Q: The target is the AMMECR1 domain of Clostridium acetobutylicum protein CA_C1420.

Target sequence: QEKDPYVKLARESLTQYLTTGEAIEEIPDYVTEEMRDLKRGVFVSLKKFGDLRGCIGTIFPVTDNIAEEIIRNAIEAGLNDPRFYEVGKDELVDIDFSVDVLDEPESATREELDPKKYGVIVTHGRKKGLLLPNLEGVNTVEEQLEIALEKADIDSHEDYTIEKFMVTRHKES

Starting minibinder: NKEELEDRFQKLKKRANAVWRKLPPEDDEEGPELVREIKEAKDRVAEKAYNIYWALQFQEDPDEEDAEELRRKMDALEKDLDELERLIEKYENR

Computed backbone of the complex, before any changes:
């Protein structure tokens, strides 16, 4: 059964970096046209025995395409998430990879939100907060916005704008 | 200056990484009070560090007010990291 190329690339990226000290430079042949052609925000998540082990992403892409973004963010999630010590090469067998690809955000009103379907970005001046869709324990639009505003240090009574986005999740298991 | 803020954060992150390698075993169930204090301090450092990481990601060109807020967040992180380092030293000398 063929593995999903998004998570395959994420695993290969971190594995190569941990074993050789160098990132993947030549994009593998299995990478799809979409992965080579589109610029999107990407999150790479690592879980070990069901618990979060690292999760780093970019909301606004910093590389030329999804494949390069996955390559970069897999290394970041394994080595540079400040909540965790670096992932060791010997840990990789116990880690499940997932890759979230963010669609381009679009302006939204409160009525257009759905915390299970859409993530949100709230903005006031230079302050931004983001919350991904379909998070456990986040069941209402009000809860979703409150958390996003809190993360951004935006007072709910300030004028803020809302954007929504969908996420396509790719999981190994 | 965002570059200056990022440089300070990298130095704090390196200190945190050094401490991460010295933490008591995570599967210690009902450890002494010191182990509990270390776990609580570690959680505060981790949470603050993650929030600063994301604030830097979102604030491409911070104005003076944003930069000062980031400095205050880094000051708070450093205070928690100082405490965590102290607790770890105490643990290692027990």
């Amino acid at each position: 059964q063929e593995k999903d190329p998004y998570v395959k690339l994420a695993r290969e990226s971190l594995t190569q970096y941990l074993t050789t000290g160098e990132a993947i430079e030549e994009i593998p042949d299995y990478v799809t046209e979409e992965m080579r052609d589109l610029k999107r925000g990407v999150f790479v998540s690592l879980k070990k025995f069901g618990d979060l082990r690292g999760c780093i992403g970019t909301i606004f892409p910093v590389t030329d395409n999804i494949a390069e973004e996955i390559i970069r963010n897999a290394i970041e999630a394994g080595l540079n998430d400040p909540r965790f010590y670096e992932v060791g090469k010997d840990e990789l067998v116990d880690i499940d990879f997932s890759v979230d690809v963010l669609d381009e955000p679009e302006s939204a009103t409160r009525e257009e939100l759905d915390p299970k379907k859409y993530g949100v970005i709230v903005t006031h001046g230079r302050k931004k907060g983001l919350l991904l869709p379909n998070l456990e324990g986040v069941n209402t639009v009000e809860e979703q916005l409150e958390i996003a505003l809190e993360k951004a240090d935006i007072d709910s009574h300030e004028d803020y704008t809302i954007e929504k986005f969908m996420v396509t999740r790719h999981k190994e298991s | 200056n965002k570059e200056e803020l990022e440089d300070r954060f990298q130095k704090l992150k390196k200190r945190a990484n050094a401490v991460w390698r010295k933490l008591p075993p995570e599967d210690d169930e009902e450890g002494p009070e010191l182990v509990r204090e270390i776990k609580e301090a570690k959680d505060r450092v981790a949470e603050k560090a993650y929030n600063i990481y994301w604030a830097l990601q979102f604030q491409e060109d911070p104005d003076e007010e944003d930069a000062e807020e980031l400095r205050r967040k880094m000051d708070a992180l450093e205070k928690d990291l100082d405490e965590l380092e102290r607790l770890i030293e105490k643990y290692e000398n027990r």

A: All structures and binding effects discussed here are predicted by computation, not measured.

Q: What comes of giving the binder tyrosine in place of Glu26, asparagine in place of Gln57 and glutamate in place of Pro62?

A: Computed binding is about unchanged, so the start remains the parent, the design being edited. Glu62 gains a salt bridge to target Arg126, but binder Asp61 loses its backbone hydrogen bond to that arginine, perhaps an even trade. Neither Tyr26 nor Asn57 steadily contacts the target.

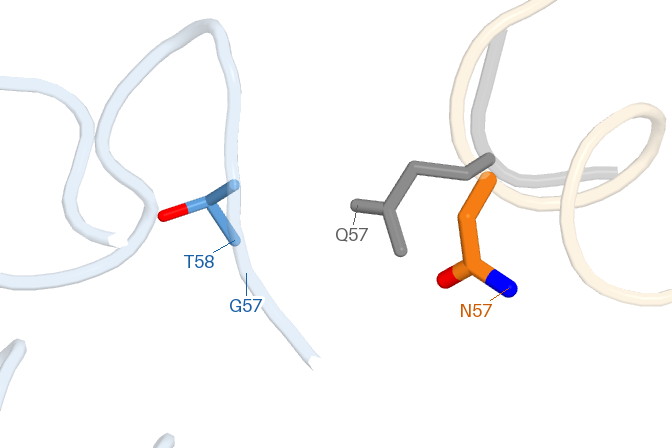
Asparagine (orange) in place of binder Gln57 (gray), with target Gly57 and Thr58 (blue). Only one of the repeated predictions is pictured each time, with dashes for its possible hydrogen bonds; the discussion ignores those that don't recur across predictions.

Q: What about lysine in place of Tyr53 and tryptophan in place of Asp61?

A: The trial ties with the parent in silico and is dropped. On binder helix 2, Lys53 preserves the packing against target Ile56 and Pro82 and bonds to Glu76 and Asn80, without evident profit. Binder Trp61 simply retains the backbone bond to target Arg126.

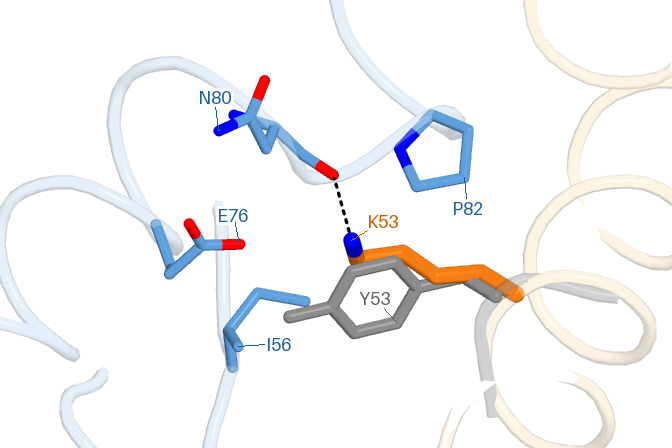
Lysine in place of binder Tyr53, with target Ile56, Glu76, Asn80 and Pro82.

Q: And phenylalanine in place of Trp20, with arginine in place of Tyr50?

A: Computed binding goes down sharply, and the parent stays. The original rings together cover target Asp81 through Tyr85. The variant cannot be placed reliably, so repulsion between binder Arg50 and target Arg83 is only a guess.

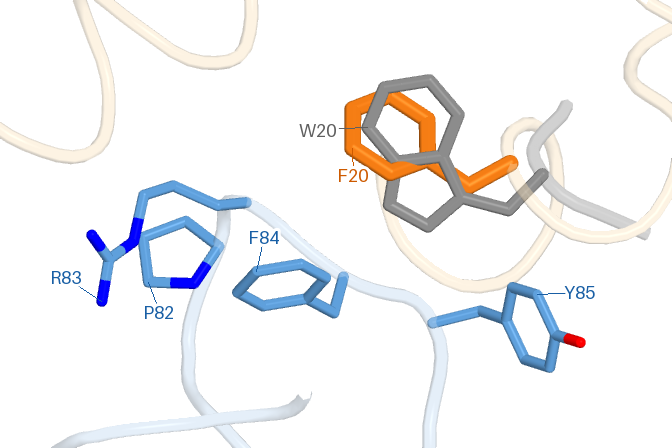
Phenylalanine in place of binder Trp20, with target Pro82 through Tyr85.

Q: How about alanine in place of both Val19 and Pro32, and serine in place of Glu69?

A: Computed binding holds level, and nothing is kept. On binder helix 3, Ser69 replaces a like-charge pairing with target Asp153 by a hydrogen bond, apparently to little effect. Positions 19 and 32 lack steady target contact before and after.

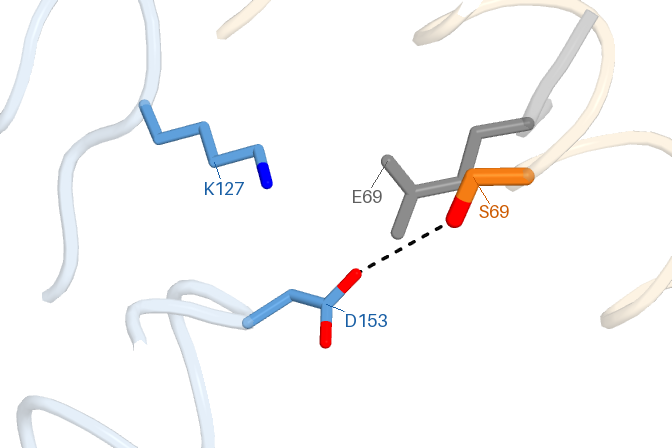
Serine in place of binder Glu69, with target Lys127 and Asp153.

Q: What follows from threonine in place of Trp54, tyrosine in place of Phe58 and histidine in place of Lys73?

A: This trial outperforms in silico and becomes the parent. Where Phe58 only rested against the target, Tyr58 hydrogen-bonds to the backbone of target Ile59 and Phe60. Binder Gln57 also gains a bond to target Arg72. These may outweigh losing Trp54's packing against target Phe43 and Lys73's salt bridge to target Asp153, though no edit is isolated.

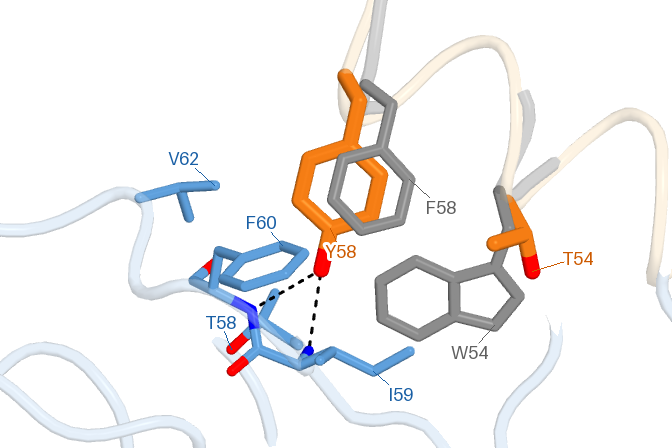
Tyrosine in place of binder Phe58 and threonine in place of Trp54, old binder overlaid on the new pose, with target Ile59 and Phe60.

Q: What about phenylalanine in place of Tyr53, lysine in place of Gln57 and leucine in place of Tyr58?

A: Computed binding goes down, so the parent stands. Each edit removes hydrogen bonds to the target: Tyr53's to Glu76, Gln57's to Gly57 and Arg72, and Tyr58's to Ile59 and Phe60. Lys57 also brings positive charge near target Arg72. The cost may be shared.

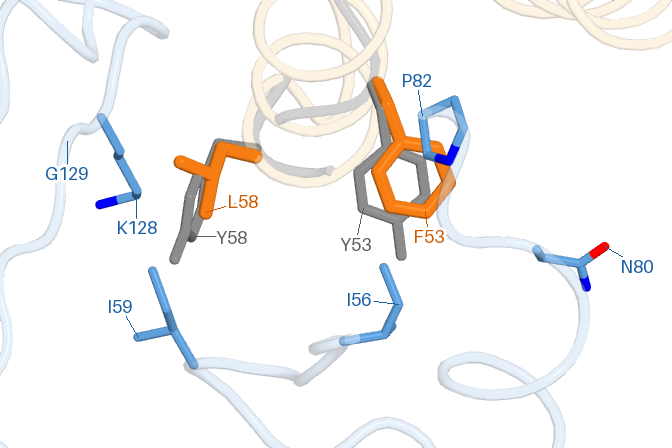
Leucine in place of binder Tyr58 and phenylalanine in place of Tyr53, old binder overlaid on the new pose, with target Ile56, Ile59, Pro82 and Lys128.

Q: And glutamate in place of Tyr50, with tyrosine in place of Asp63?

A: The pair underperforms in silico and is discarded. Glu50 forms a salt bridge with target Arg83 but gives up the ring's contacts with Ile56 and Asp81, suggesting that charge cannot replace broad packing here. Binder loop position 63 loses only a marginal contact with target Arg126.

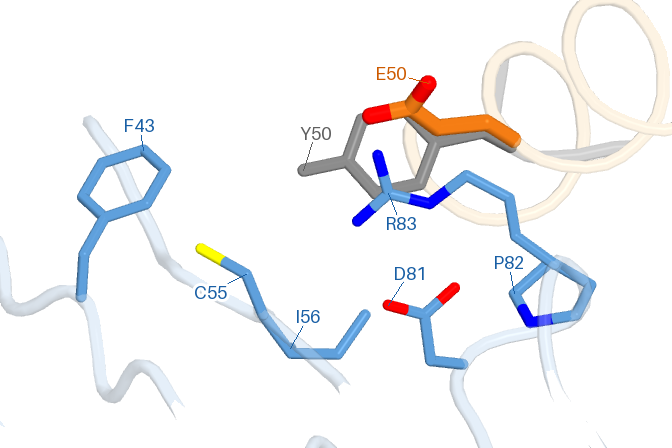
Glutamate in place of binder Tyr50, with target Ile56, Asp81 and Arg83.

Q: How do methionine in place of Asn17 and tryptophan in place of Ala46 fare?

A: They underperform badly in silico and are dropped. No dependable pose emerges to explain why. Binder Ala46 sits against target Arg83, so tryptophan may not fit, but the edit at Asn17, which grazed the same loop, could contribute.

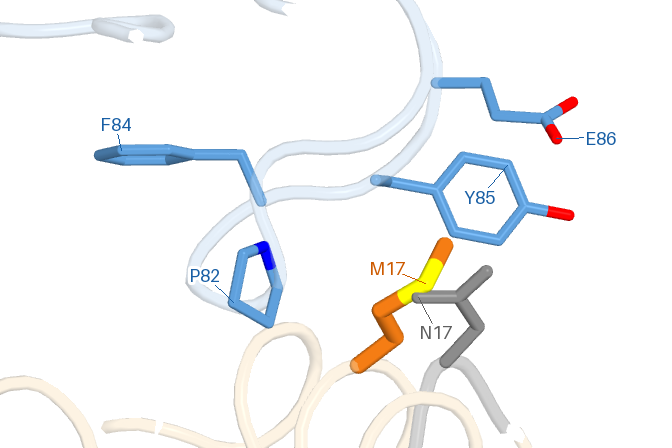
Methionine in place of binder Asn17, with target Pro82, Phe84, Tyr85 and Glu86.

Q: What of leucine in place of Trp20, valine in place of Tyr50 and glutamate in place of Asp66?

A: Computed binding goes far down, leaving the parent unchanged. Leu20 touches only target Phe84, losing the hydrogen bond to Pro82, and Val50 misses target Ile56 and Asp81. Binder Phe9 and Lys13 also leave target Pro82. Glu66 preserves the salt bridge to target Arg126, so the two lost rings are likelier causes.

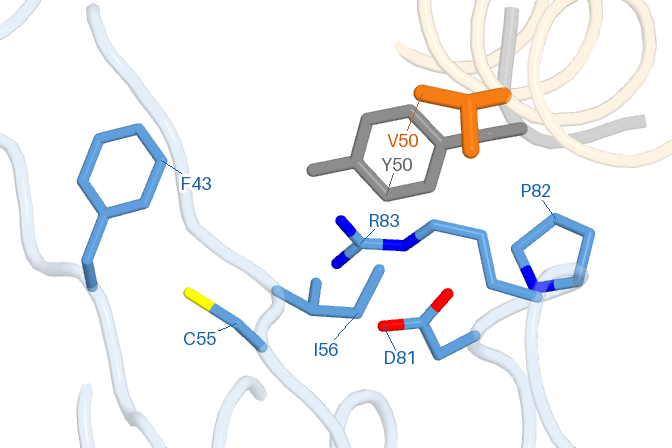
Valine in place of binder Tyr50, with target Ile56 and Asp81 through Arg83.

Q: And glutamate in place of Gln57, asparagine in place of Tyr58 and tyrosine in place of Pro62?

A: This set underperforms in silico and is not kept. Glu57 pairs with target Arg72 but lies near the like-charged Glu76. Asn58 and Tyr62 only brush the target, and the bonds from positions 57 and 58 to its backbone vanish, which may contribute.

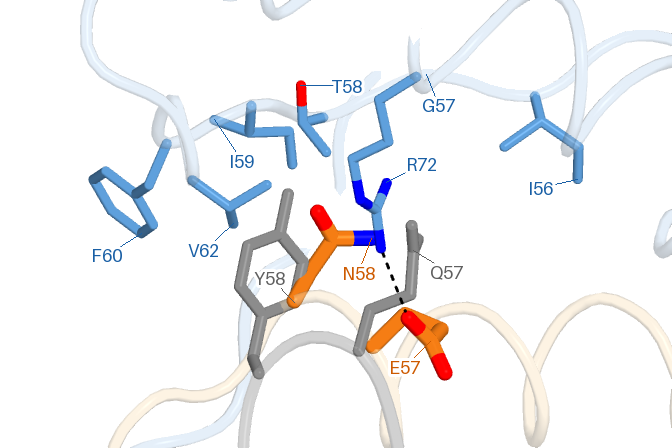
Asparagine in place of binder Tyr58 and glutamate in place of Gln57, with target Gly57, Ile59, Phe60 and Arg72.

Q: What happens with leucine in place of Trp20 and phenylalanine in place of Tyr58?

A: Computed binding goes down, and the parent remains. Leu20 retains target Phe84 and Tyr85 but loses Pro82 and Arg83. Lacking a hydroxyl, Phe58 merely leans on target Ile59, and binder Gln57 loses its hydrogen bonds too. Either site could be responsible.

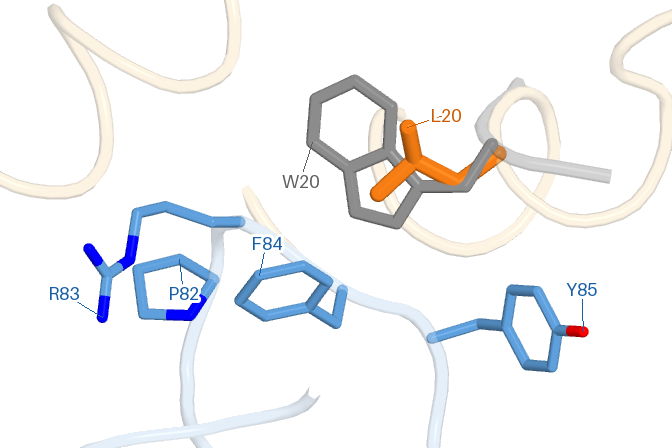
Leucine in place of binder Trp20, with target Pro82 through Tyr85.

Q: How about serine in place of Tyr58, aspartate in place of Glu65 and tryptophan in place of Glu69?

A: The result is a draw in silico, so the parent stays. Ser58 loses tyrosine's hydrogen bonds, but new ones from Trp69 to target Asp153 and from binder Gln59 to target Val62 may compensate. Position 65 still makes no lasting contact.

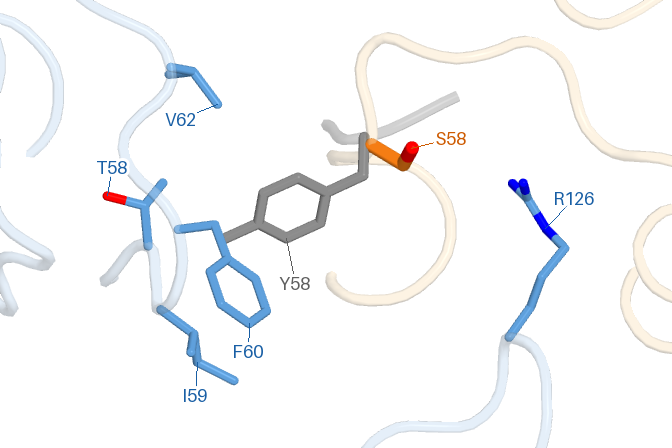
Serine in place of binder Tyr58, with target Ile59, Phe60, Val62 and Arg126.

Q: And tyrosine in place of Trp20, with lysine in place of both Gln57 and His73?

A: Computed binding goes up, making this the parent. Tyr20 keeps the bond to target Pro82's backbone and now packs against that proline, while binder Lys42 bonds to target Arg83's backbone. Lys57 trades its hydrogen bonds for a salt bridge to target Glu76, despite nearby Arg72, and Lys73 grazes target Asp153. The credit cannot be separated.

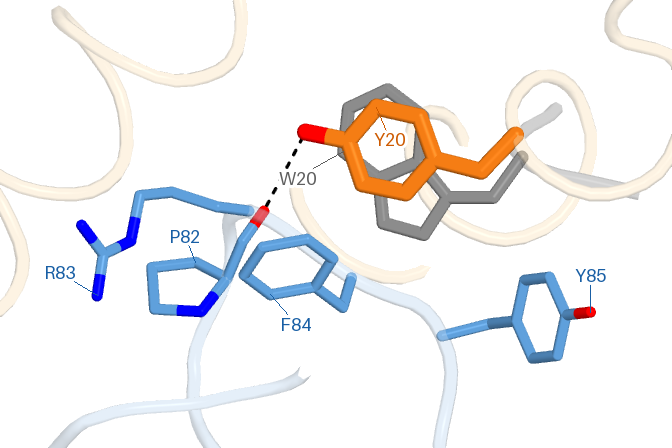
Tyrosine in place of binder Trp20, with target Pro82 through Tyr85.

Q: What about serine in place of Asn17 and tryptophan in place of Thr54?

A: The trial slightly outperforms in silico, and both edits carry forward. Ser17 stays against target Tyr85 and adds a hydrogen bond to Glu86. Trp54 restores packing against target Phe43, and binder Lys73 regains its salt bridge. Losses elsewhere, including binder Lys57's salt bridge, may limit the gain.

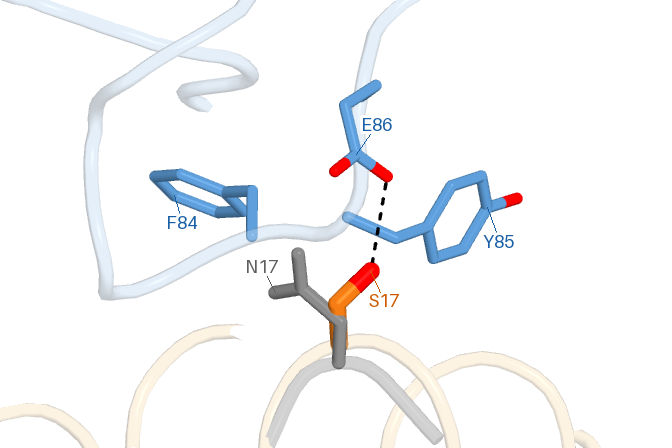
Serine in place of binder Asn17, with target Phe84, Tyr85 and Glu86.

Q: And leucine in place of Tyr20, valine in place of Ala41 and phenylalanine in place of Tyr58?

A: Computed binding hardly moves, and the parent is retained. Leu20 and Phe58 keep some packing but lose the bonds to target Pro82 and Ile59, while position 41 stays out of steady contact. The contacts do not clearly explain why this pair is tolerated now but not earlier.

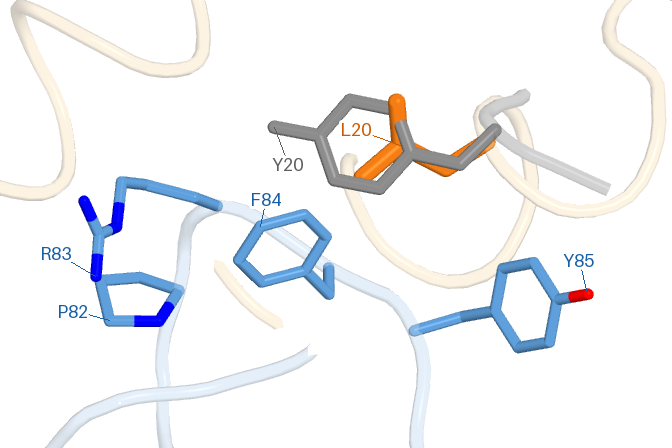
Leucine in place of binder Tyr20, with target Pro82 through Tyr85.

Q: Which design is best overall?

A: The current parent, which far outperforms the start in silico. It has serine in place of Asn17, tyrosine in place of both Trp20 and Phe58, and lysine in place of Gln57.

Its sequence: NKEELEDRFQKLKKRASAVYRKLPPEDDEEGPELVREIKEAKDRVAEKAYNIYWALKYQEDPDEEDAEELRRKMDALEKDLDELERLIEKYENR

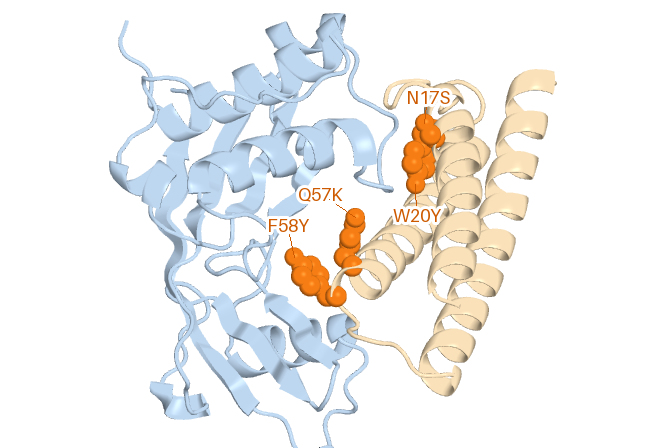
The final complex, with the target pale blue, the binder pale orange and side chains that differ from the start as orange spheres.

Q: What does this target want from a binder?

A: The predictions favor aromatic packing around the target's Pro82 to Tyr85 loop, supplied by binder Phe9, Tyr20, Tyr50 and Tyr53, with small alanines at 46 and 49. Binder Tyr20 and Tyr58 combine packing with hydrogen bonds to the target backbone, though neither is indispensable. Binder Trp54 covers target Phe43. Around these, binder Ser17 and Arg21 meet target Glu86, binder Asp63 and Asp66 meet target Arg126, and binder Lys73 meets target Asp153.

The predictions argue against replacing binder Tyr50, enlarging Ala46 or stripping hydrogen bonds from several sites at once, although these lessons come from combined edits. An extra salt bridge is no guarantee that computed binding goes up.